Designing a nanobody against an acyl carrier protein

How does a binder grip a small, acidic surface where greasy side chains lie beside carboxylates? Burying the first is favorable, while stripping water from the second is costly unless a polar partner takes its place. That is the problem posed by this acyl carrier protein from Aliiroseovarius.

Target sequence: MTSISDQLRQFIAEETGMSDDEFQNDTQLFSEGYIDSFTMTAVVAFIEETYEVDIPQSEITLENFDTIDNMTAFITRAKG

Starting nanobody: QVQLQESGGGLVQPGGSLRLSCAASGRTFSDAAVGWFRQAPGKGREFVASISYDGSSTDYTDSVKGRFTISRDNAKNTMYLQMNNLKPEDTATYYCARLWTLEKRGEPIVLAHWGQGTQVTVSS

A model of the two together, with the target as the first chain:
Amino acid sequence: MTSISDQLRQFIAEETGMSDDEFQNDTQLFSEGYIDSFTMTAVVAFIEETYEVDIPQSEITLENFDTIDNMTAFITRAKG
Amino acid sequence: QVQLQESGGGLVQPGGSLRLSCAASGRTFSDAAVGWFRQAPGKGREFVASISYDGSSTDYTDSVKGRFTISRDNAKNTMYLQMNNLKPEDTATYYCARLWTLEKRGEPIVLAHWGQGTQVTVSS
């Protein structure tokens, strides 16, 4: 059984070519430049597809998407 | 894996027409602007056209104005690009995109969610 955070880590690592030890679940991925806008977009789309959630423009915020922990919390809330 | 699927590309003679389609599987375009971008070999992706979520606003890059028309059918969850009077310089991979904006320290950053791309080749 793979956790939401593990799934996010796997996707981000595959998308960027980073190894698992280059970032943590609390790394500010977008704010600190670990991922660019193209990668962030891919992550948002991956979340919509994988967890079957619709993400409106109002939820596209750094509070929800800057770290894996932020994303995990958002997904948990969105799925109930 | 990809929520957006382009179709309608192909080989066409100069002066010809193609209609590109972009369908979103299982999702709607309803809360986002959508658009078309293209990438010619050895060049970056360039903006072609966009349409607002309700279809009330469209925009085109100068080189396609008067020749290309973007439209959307929200009931079918599909966006279209009608391309008329095609020229060799229109040769590129065409990507549809769902567009979001992310605010970073008050600066808007566009997030463009790309489809897989469809090849358009204009050659005699």

Every structure and binding effect here is computed, and none is measured. Mutations are all in the nanobody, whose numbering is sequential. Each candidate is compared with the working design, the best so far.

1. In CDR3, the backbone of Thr101 hydrogen-bonds to the target's Gln57. What does Thr101Asn do to predicted affinity? It falls, and no reliable pose emerges. Asparagine offers the same backbone, so threonine's branched side chain may help shape the loop.

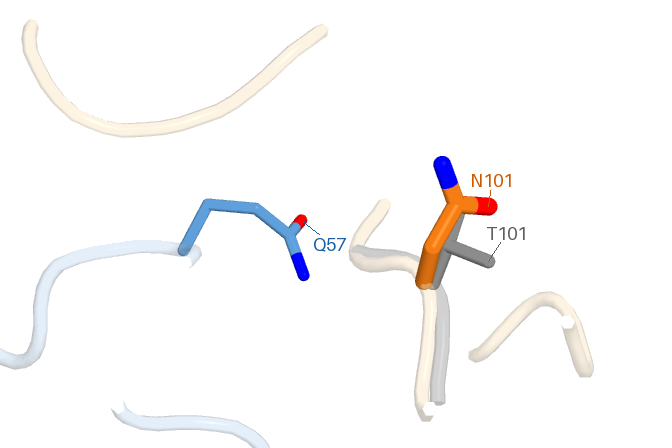
Thr101Asn beside the target's Gln57, with the old side chain gray, the new one orange and target residues blue. Dashes in these pictures mark polar contacts in a single prediction; the discussion ignores those that don't recur across predictions.

2. Leu102, also in CDR3, nestles among the target's Phe30, Met40, Ile60, Thr61 and Leu62. How does Leu102Trp change binding? It sharply erodes predicted binding. The variant cannot be placed with confidence, perhaps because an indole overfills this hydrophobic pocket.

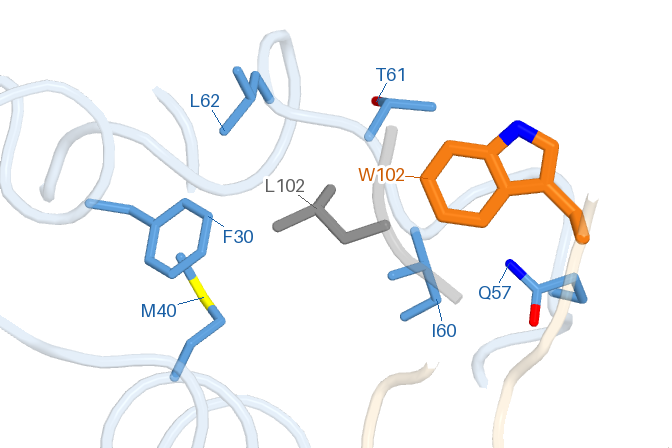
Leu102Trp laid onto the earlier pose, with the target's Phe30, Met40, Ile60 and Leu62.

3. Trp100 in CDR3 lies against the target's Val44, Glu48, Gln57 and Ile60. Does Trp100Phe + Leu102Met, which alters both it and the pocket residue, hold on as well? No, its predicted grip is far weaker, with no dependable pose. Phenylalanine lacks a hydrogen-bond donor and methionine is more flexible than leucine, but we cannot separate their effects.

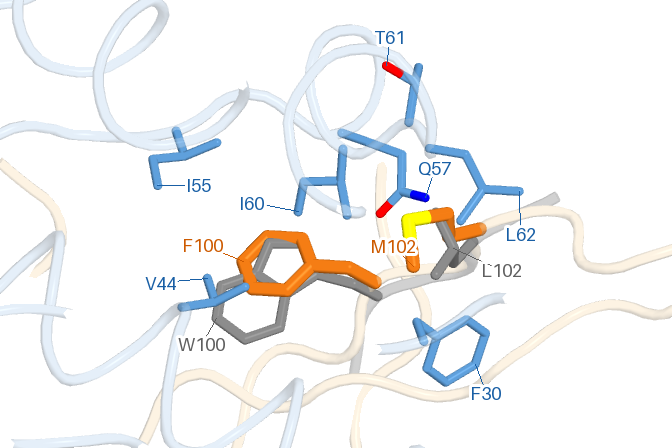
Trp100Phe + Leu102Met, with the target's Phe30, Val44, Ile55, Gln57, Ile60 and Leu62.

4. Leu102 still occupies the pocket by the target's Phe30. What happens to predicted affinity with Leu102Ile? It rises, and this becomes the working design. Isoleucine keeps the target's Phe30, Ile60, Thr61 and Leu62 but gives up Met40. Its size is unchanged, so earlier branching probably fits the pocket better or steadies the loop.

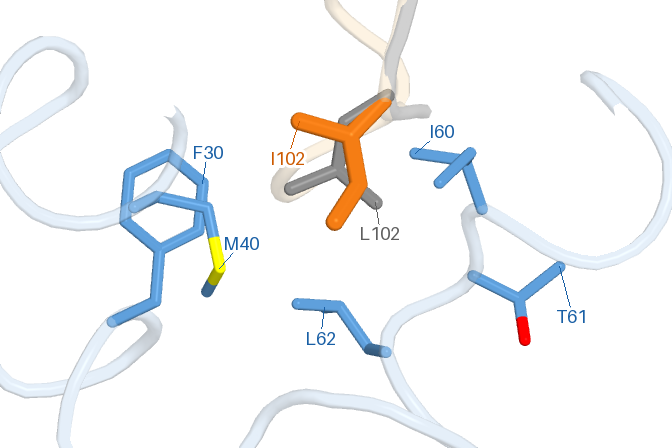
Leu102Ile among the target's Phe30, Met40, Ile60, Thr61 and Leu62.

5. Val110 in CDR3 only grazes the target's Ser37. How does Val110Ile affect binding? It leaves predicted binding about as it is, and valine stays. Isoleucine grazes the same serine, so the extra carbon seems to find nothing to cover.

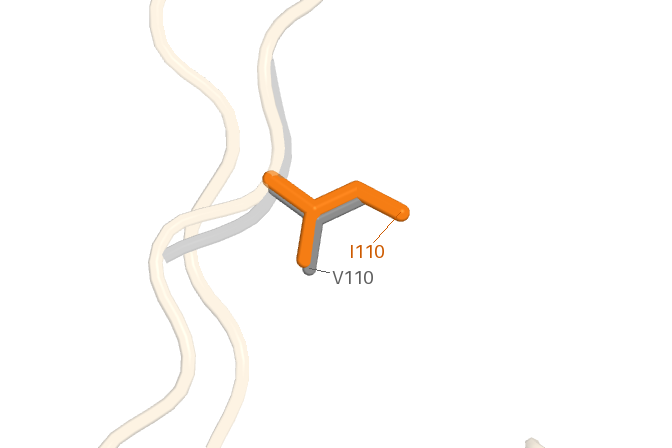
Val110Ile, with no target residue near enough to draw.

6. Trp100 now touches the target's Val44, Glu48 and Ile60 and hydrogen-bonds to the Ile55 backbone, while Ala112 in CDR3 brushes the target's Thr41. Does Trp100Tyr + Ala112Tyr hold on as well? No, it is predicted to hold less well. The nanobody docks differently, with Tyr100 on the target's Phe30 and Tyr112 just reaching Leu62. That rearrangement prevents us from judging either mutation alone.

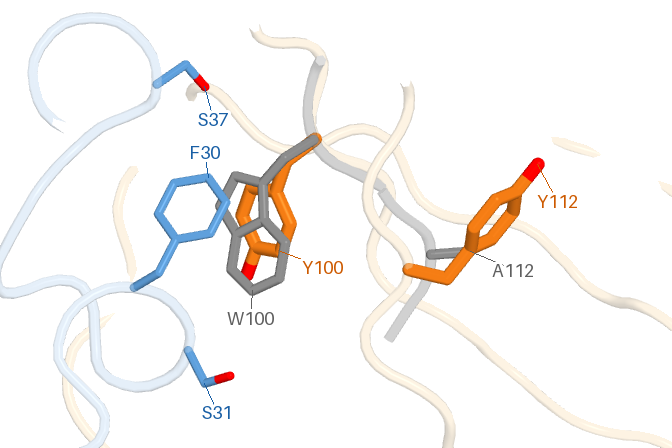
Trp100Tyr + Ala112Tyr, with the old binder laid onto the new pose, near the target's Phe30, Ser31 and Ser37.

7. Asp31 in CDR1 rests on the target's Pro56, and Trp100 remains by the target's Val44 and Ile60. Where does Asp31Asn + Trp100Tyr take predicted affinity? Upward, and both mutations enter the working design. Asn31 forms a backbone-to-backbone hydrogen bond with the target's Gln57. Tyr100 packs against the target's Val44, Gln57 and Ile60 and hydrogen-bonds to Glu48 and the Ile55 backbone, while the nanobody's His113 leaves the target's Ala45. Shedding a negative charge near an acidic surface could help, as could the hydroxyl, but the credit cannot be divided.

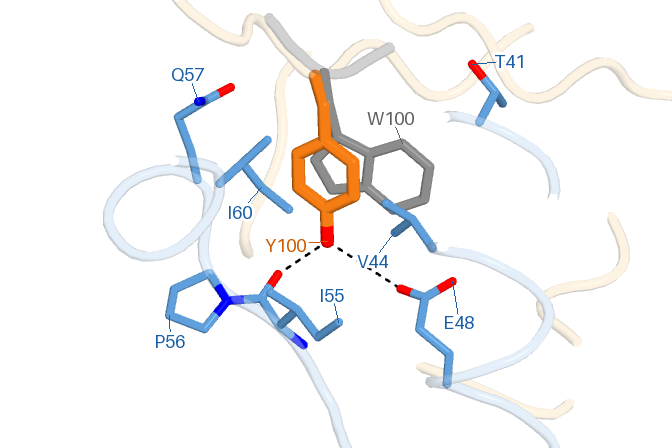
Trp100Tyr with the target's Val44, Glu48, Ile55, Gln57 and Ile60.

8. Leu99 in CDR3 skims the target's Gln57, and Ile102 fills the pocket. What does Leu99Arg + Ile102Val do to binding? It greatly erodes predicted binding, leaving no trustworthy pose. Valine may underfill the pocket, arginine may disturb the loop, or both.

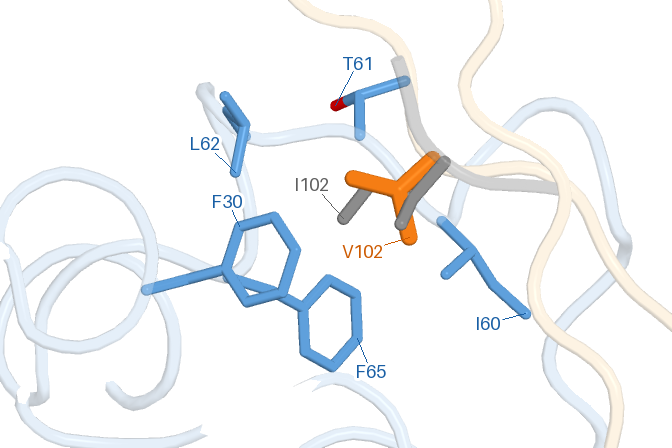
Ile102Val with the target's Phe30, Ile60, Thr61, Leu62 and Phe65.

9. Ile109 in CDR3 leans on the target's Phe30. Does Ile109Leu keep the same hold? No, the modelled hold is much poorer and the pose uncertain. Since these residues are isomers, shape presumably matters here beyond simple greasiness.

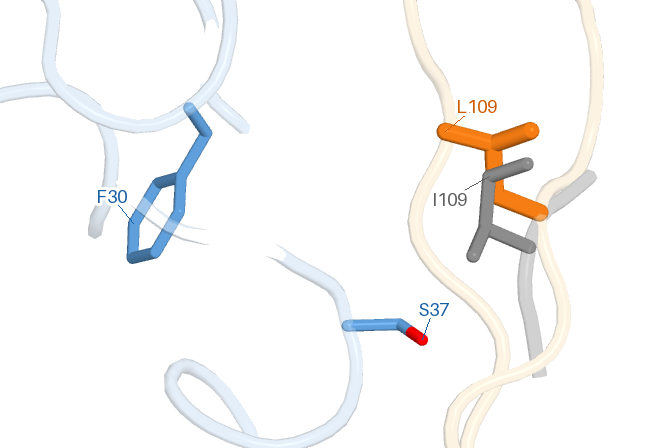
Ile109Leu near the target's Phe30 and Ser37.

10. Tyr100 covers the target's Val44, Gln57 and Ile60 and hydrogen-bonds to Glu48 and the Ile55 backbone. How does predicted affinity respond to Tyr100Asp? It falls steeply, without a convincing pose. The likely cost is twofold: the ring is gone, and a carboxylate would sit near the target's Glu48.

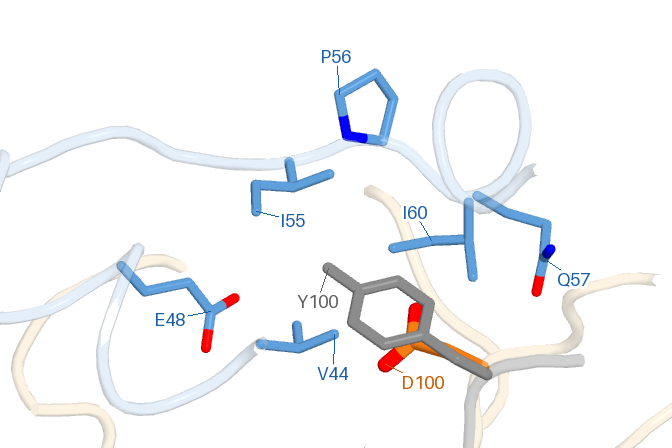
Tyr100Asp laid onto the earlier pose, with the target's Val44, Glu48, Ile55, Gln57 and Ile60.

11. Arg27 in CDR1 lies along the target's Glu48 and Glu52 and forms a salt bridge with Asp54. How does Arg27Ile change binding? It severely weakens predicted binding. Isoleucine scarcely reaches the target's Asp54. The nanobody's His113 regains the target's Ala45, but hydrogen bonds from its Gln1 and Tyr100 to the target's Glu49 and Ile55, respectively, disappear. This acidic patch appears to need a long, positive partner.

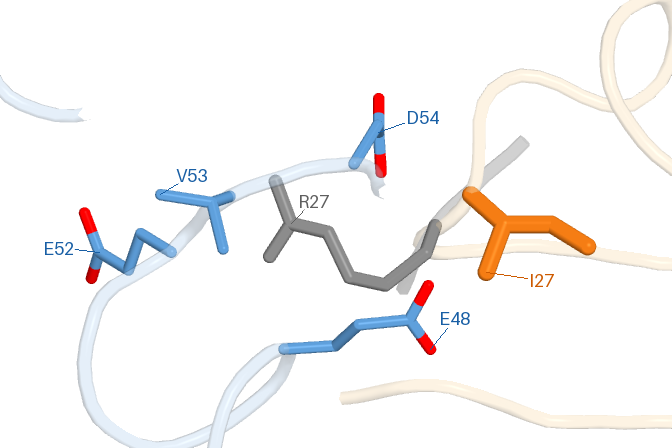
Arg27Ile facing the target's Glu48, Glu52, Val53 and Asp54.

12. Ile102 touches the target's Phe30, Ile60, Thr61 and Leu62. Does Ile102Phe hold on as firmly? No, it is predicted to bind far less well, and its placement is unresolved. As with tryptophan, a rigid ring is probably too bulky for the pocket.

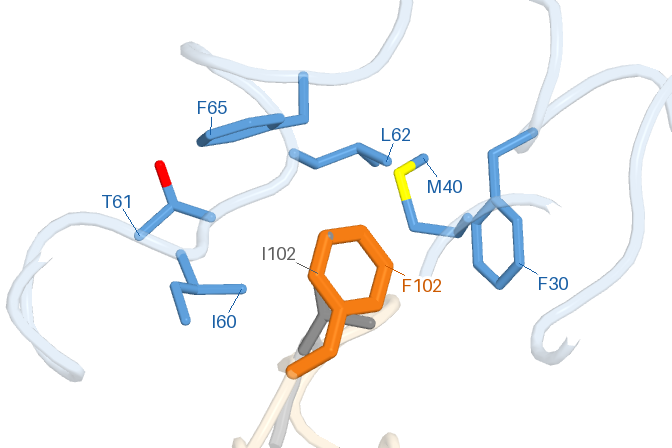
Ile102Phe among the target's Phe30, Met40, Ile60, Leu62 and Phe65.

13. Ala112 makes only glancing contact with the target's Thr41. What does Ala112Tyr alone do to predicted affinity? It rises, and the mutation joins the working design. Tyrosine also just brushes Thr41, so the contacts do not explain the gain. Both tyrosines from candidate 6 are now present, this time alongside Asn31, which suggests that their effect depends on context.

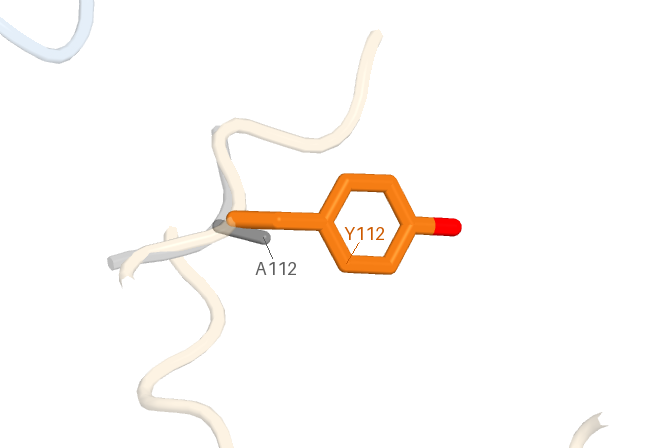
Ala112Tyr, with no target residue near enough to draw.

14. Leu111 in CDR3 covers the target's helical Ser37 and Met40. How does Leu111Ser affect binding? It strongly erodes predicted binding, and no pose is credible. Small, polar serine probably leaves the methionine's surface uncovered.

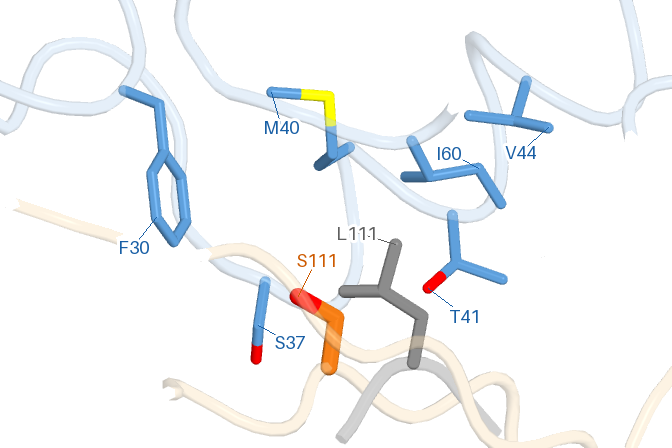
Leu111Ser with the target's Phe30, Ser37, Met40 and Thr41.

15. Asn31 touches the target's Ile55 and Pro56 and pairs its backbone with that of Gln57. Does Asn31Leu hold on as well? No, the predicted hold is far weaker, with no reliable pose. A bulkier, nonpolar side chain may sit badly against this loop's polar backbone.

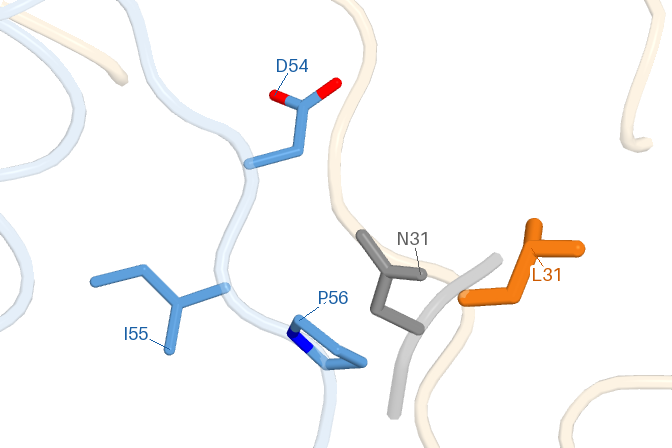
Asn31Leu beside the target's Asp54, Ile55 and Pro56.

16. Asn31 remains against the target's loop at Ile55 to Gln57. What does Asn31Ser do to predicted affinity? It holds roughly steady, and asparagine stays. Serine keeps only the contact with the target's Pro56. The backbone hydrogen bond therefore looks dispensable, and being small, polar and neutral may matter more.

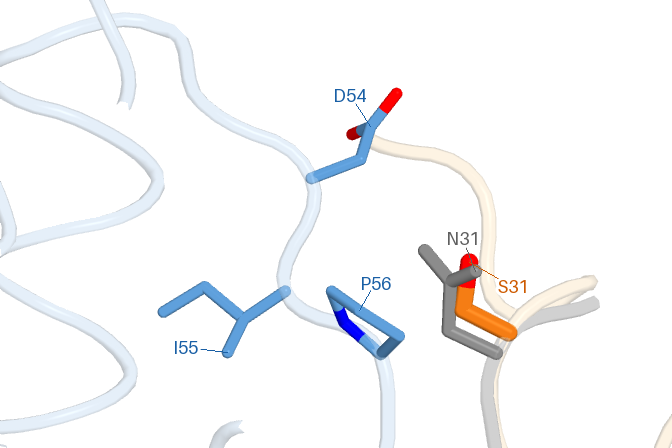
Asn31Ser beside the target's Asp54, Ile55 and Pro56.

17. Tyr100 and Ile102 flank the target's Ile60, one reaching Val44 and the other Phe30. How does Tyr100Glu + Ile102Arg change binding? It badly erodes predicted binding, and the pose is indeterminate. Both mutations bring charge to largely hydrophobic surfaces, and either could be responsible.

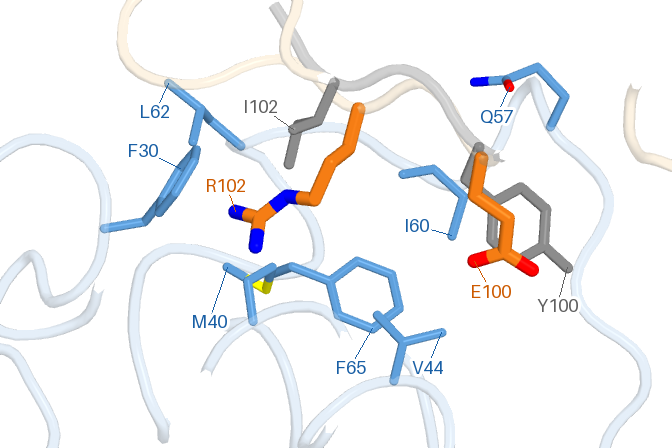
Tyr100Glu + Ile102Arg laid onto the earlier pose, with the target's Phe30, Met40, Val44, Ile60 and Leu62.

The best design overall is candidate 13, carrying Asp31Asn + Trp100Tyr + Leu102Ile + Ala112Tyr. It is predicted to bind far better than the start, though confidence in its interface is only moderate.

Final nanobody: QVQLQESGGGLVQPGGSLRLSCAASGRTFSNAAVGWFRQAPGKGREFVASISYDGSSTDYTDSVKGRFTISRDNAKNTMYLQMNNLKPEDTATYYCARLYTIEKRGEPIVLYHWGQGTQVTVSS

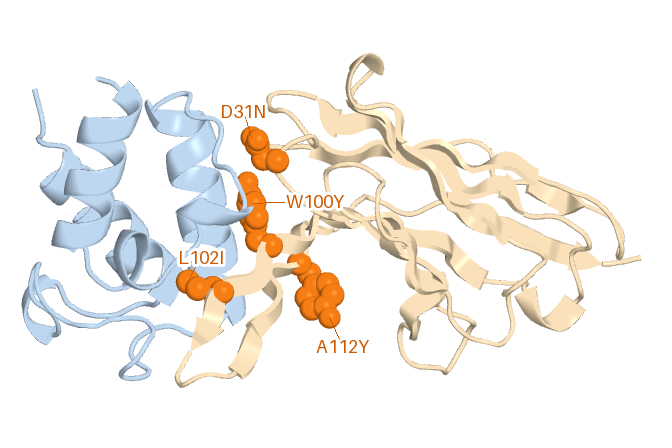
The final complex, with the target pale blue, the nanobody pale orange and side chains that differ from the start as orange spheres.

So what does this target want? The predictions favor a closely fitted hydrophobic center from CDR3: Ile102 in the pocket of the target's Phe30, Ile60, Thr61 and Leu62, Ile109 against its Phe30, and Leu111 over its Met40. At position 100 they favor a ring with a hydrogen-bond donor, covering the target's Val44 and Ile60 and reaching its Ile55 backbone.

At the rim, the favored designs pair Arg27 with the target's Asp54 and retain the untested salt bridge from Arg98 to the target's Glu48. They keep Thr101, take asparagine or serine at 31, and gain from Tyr112 in the final setting. The predictions argue against rings at 102, acids at 100, leucine at 31 or 109, serine at 111, and losing the positive side chain at 27.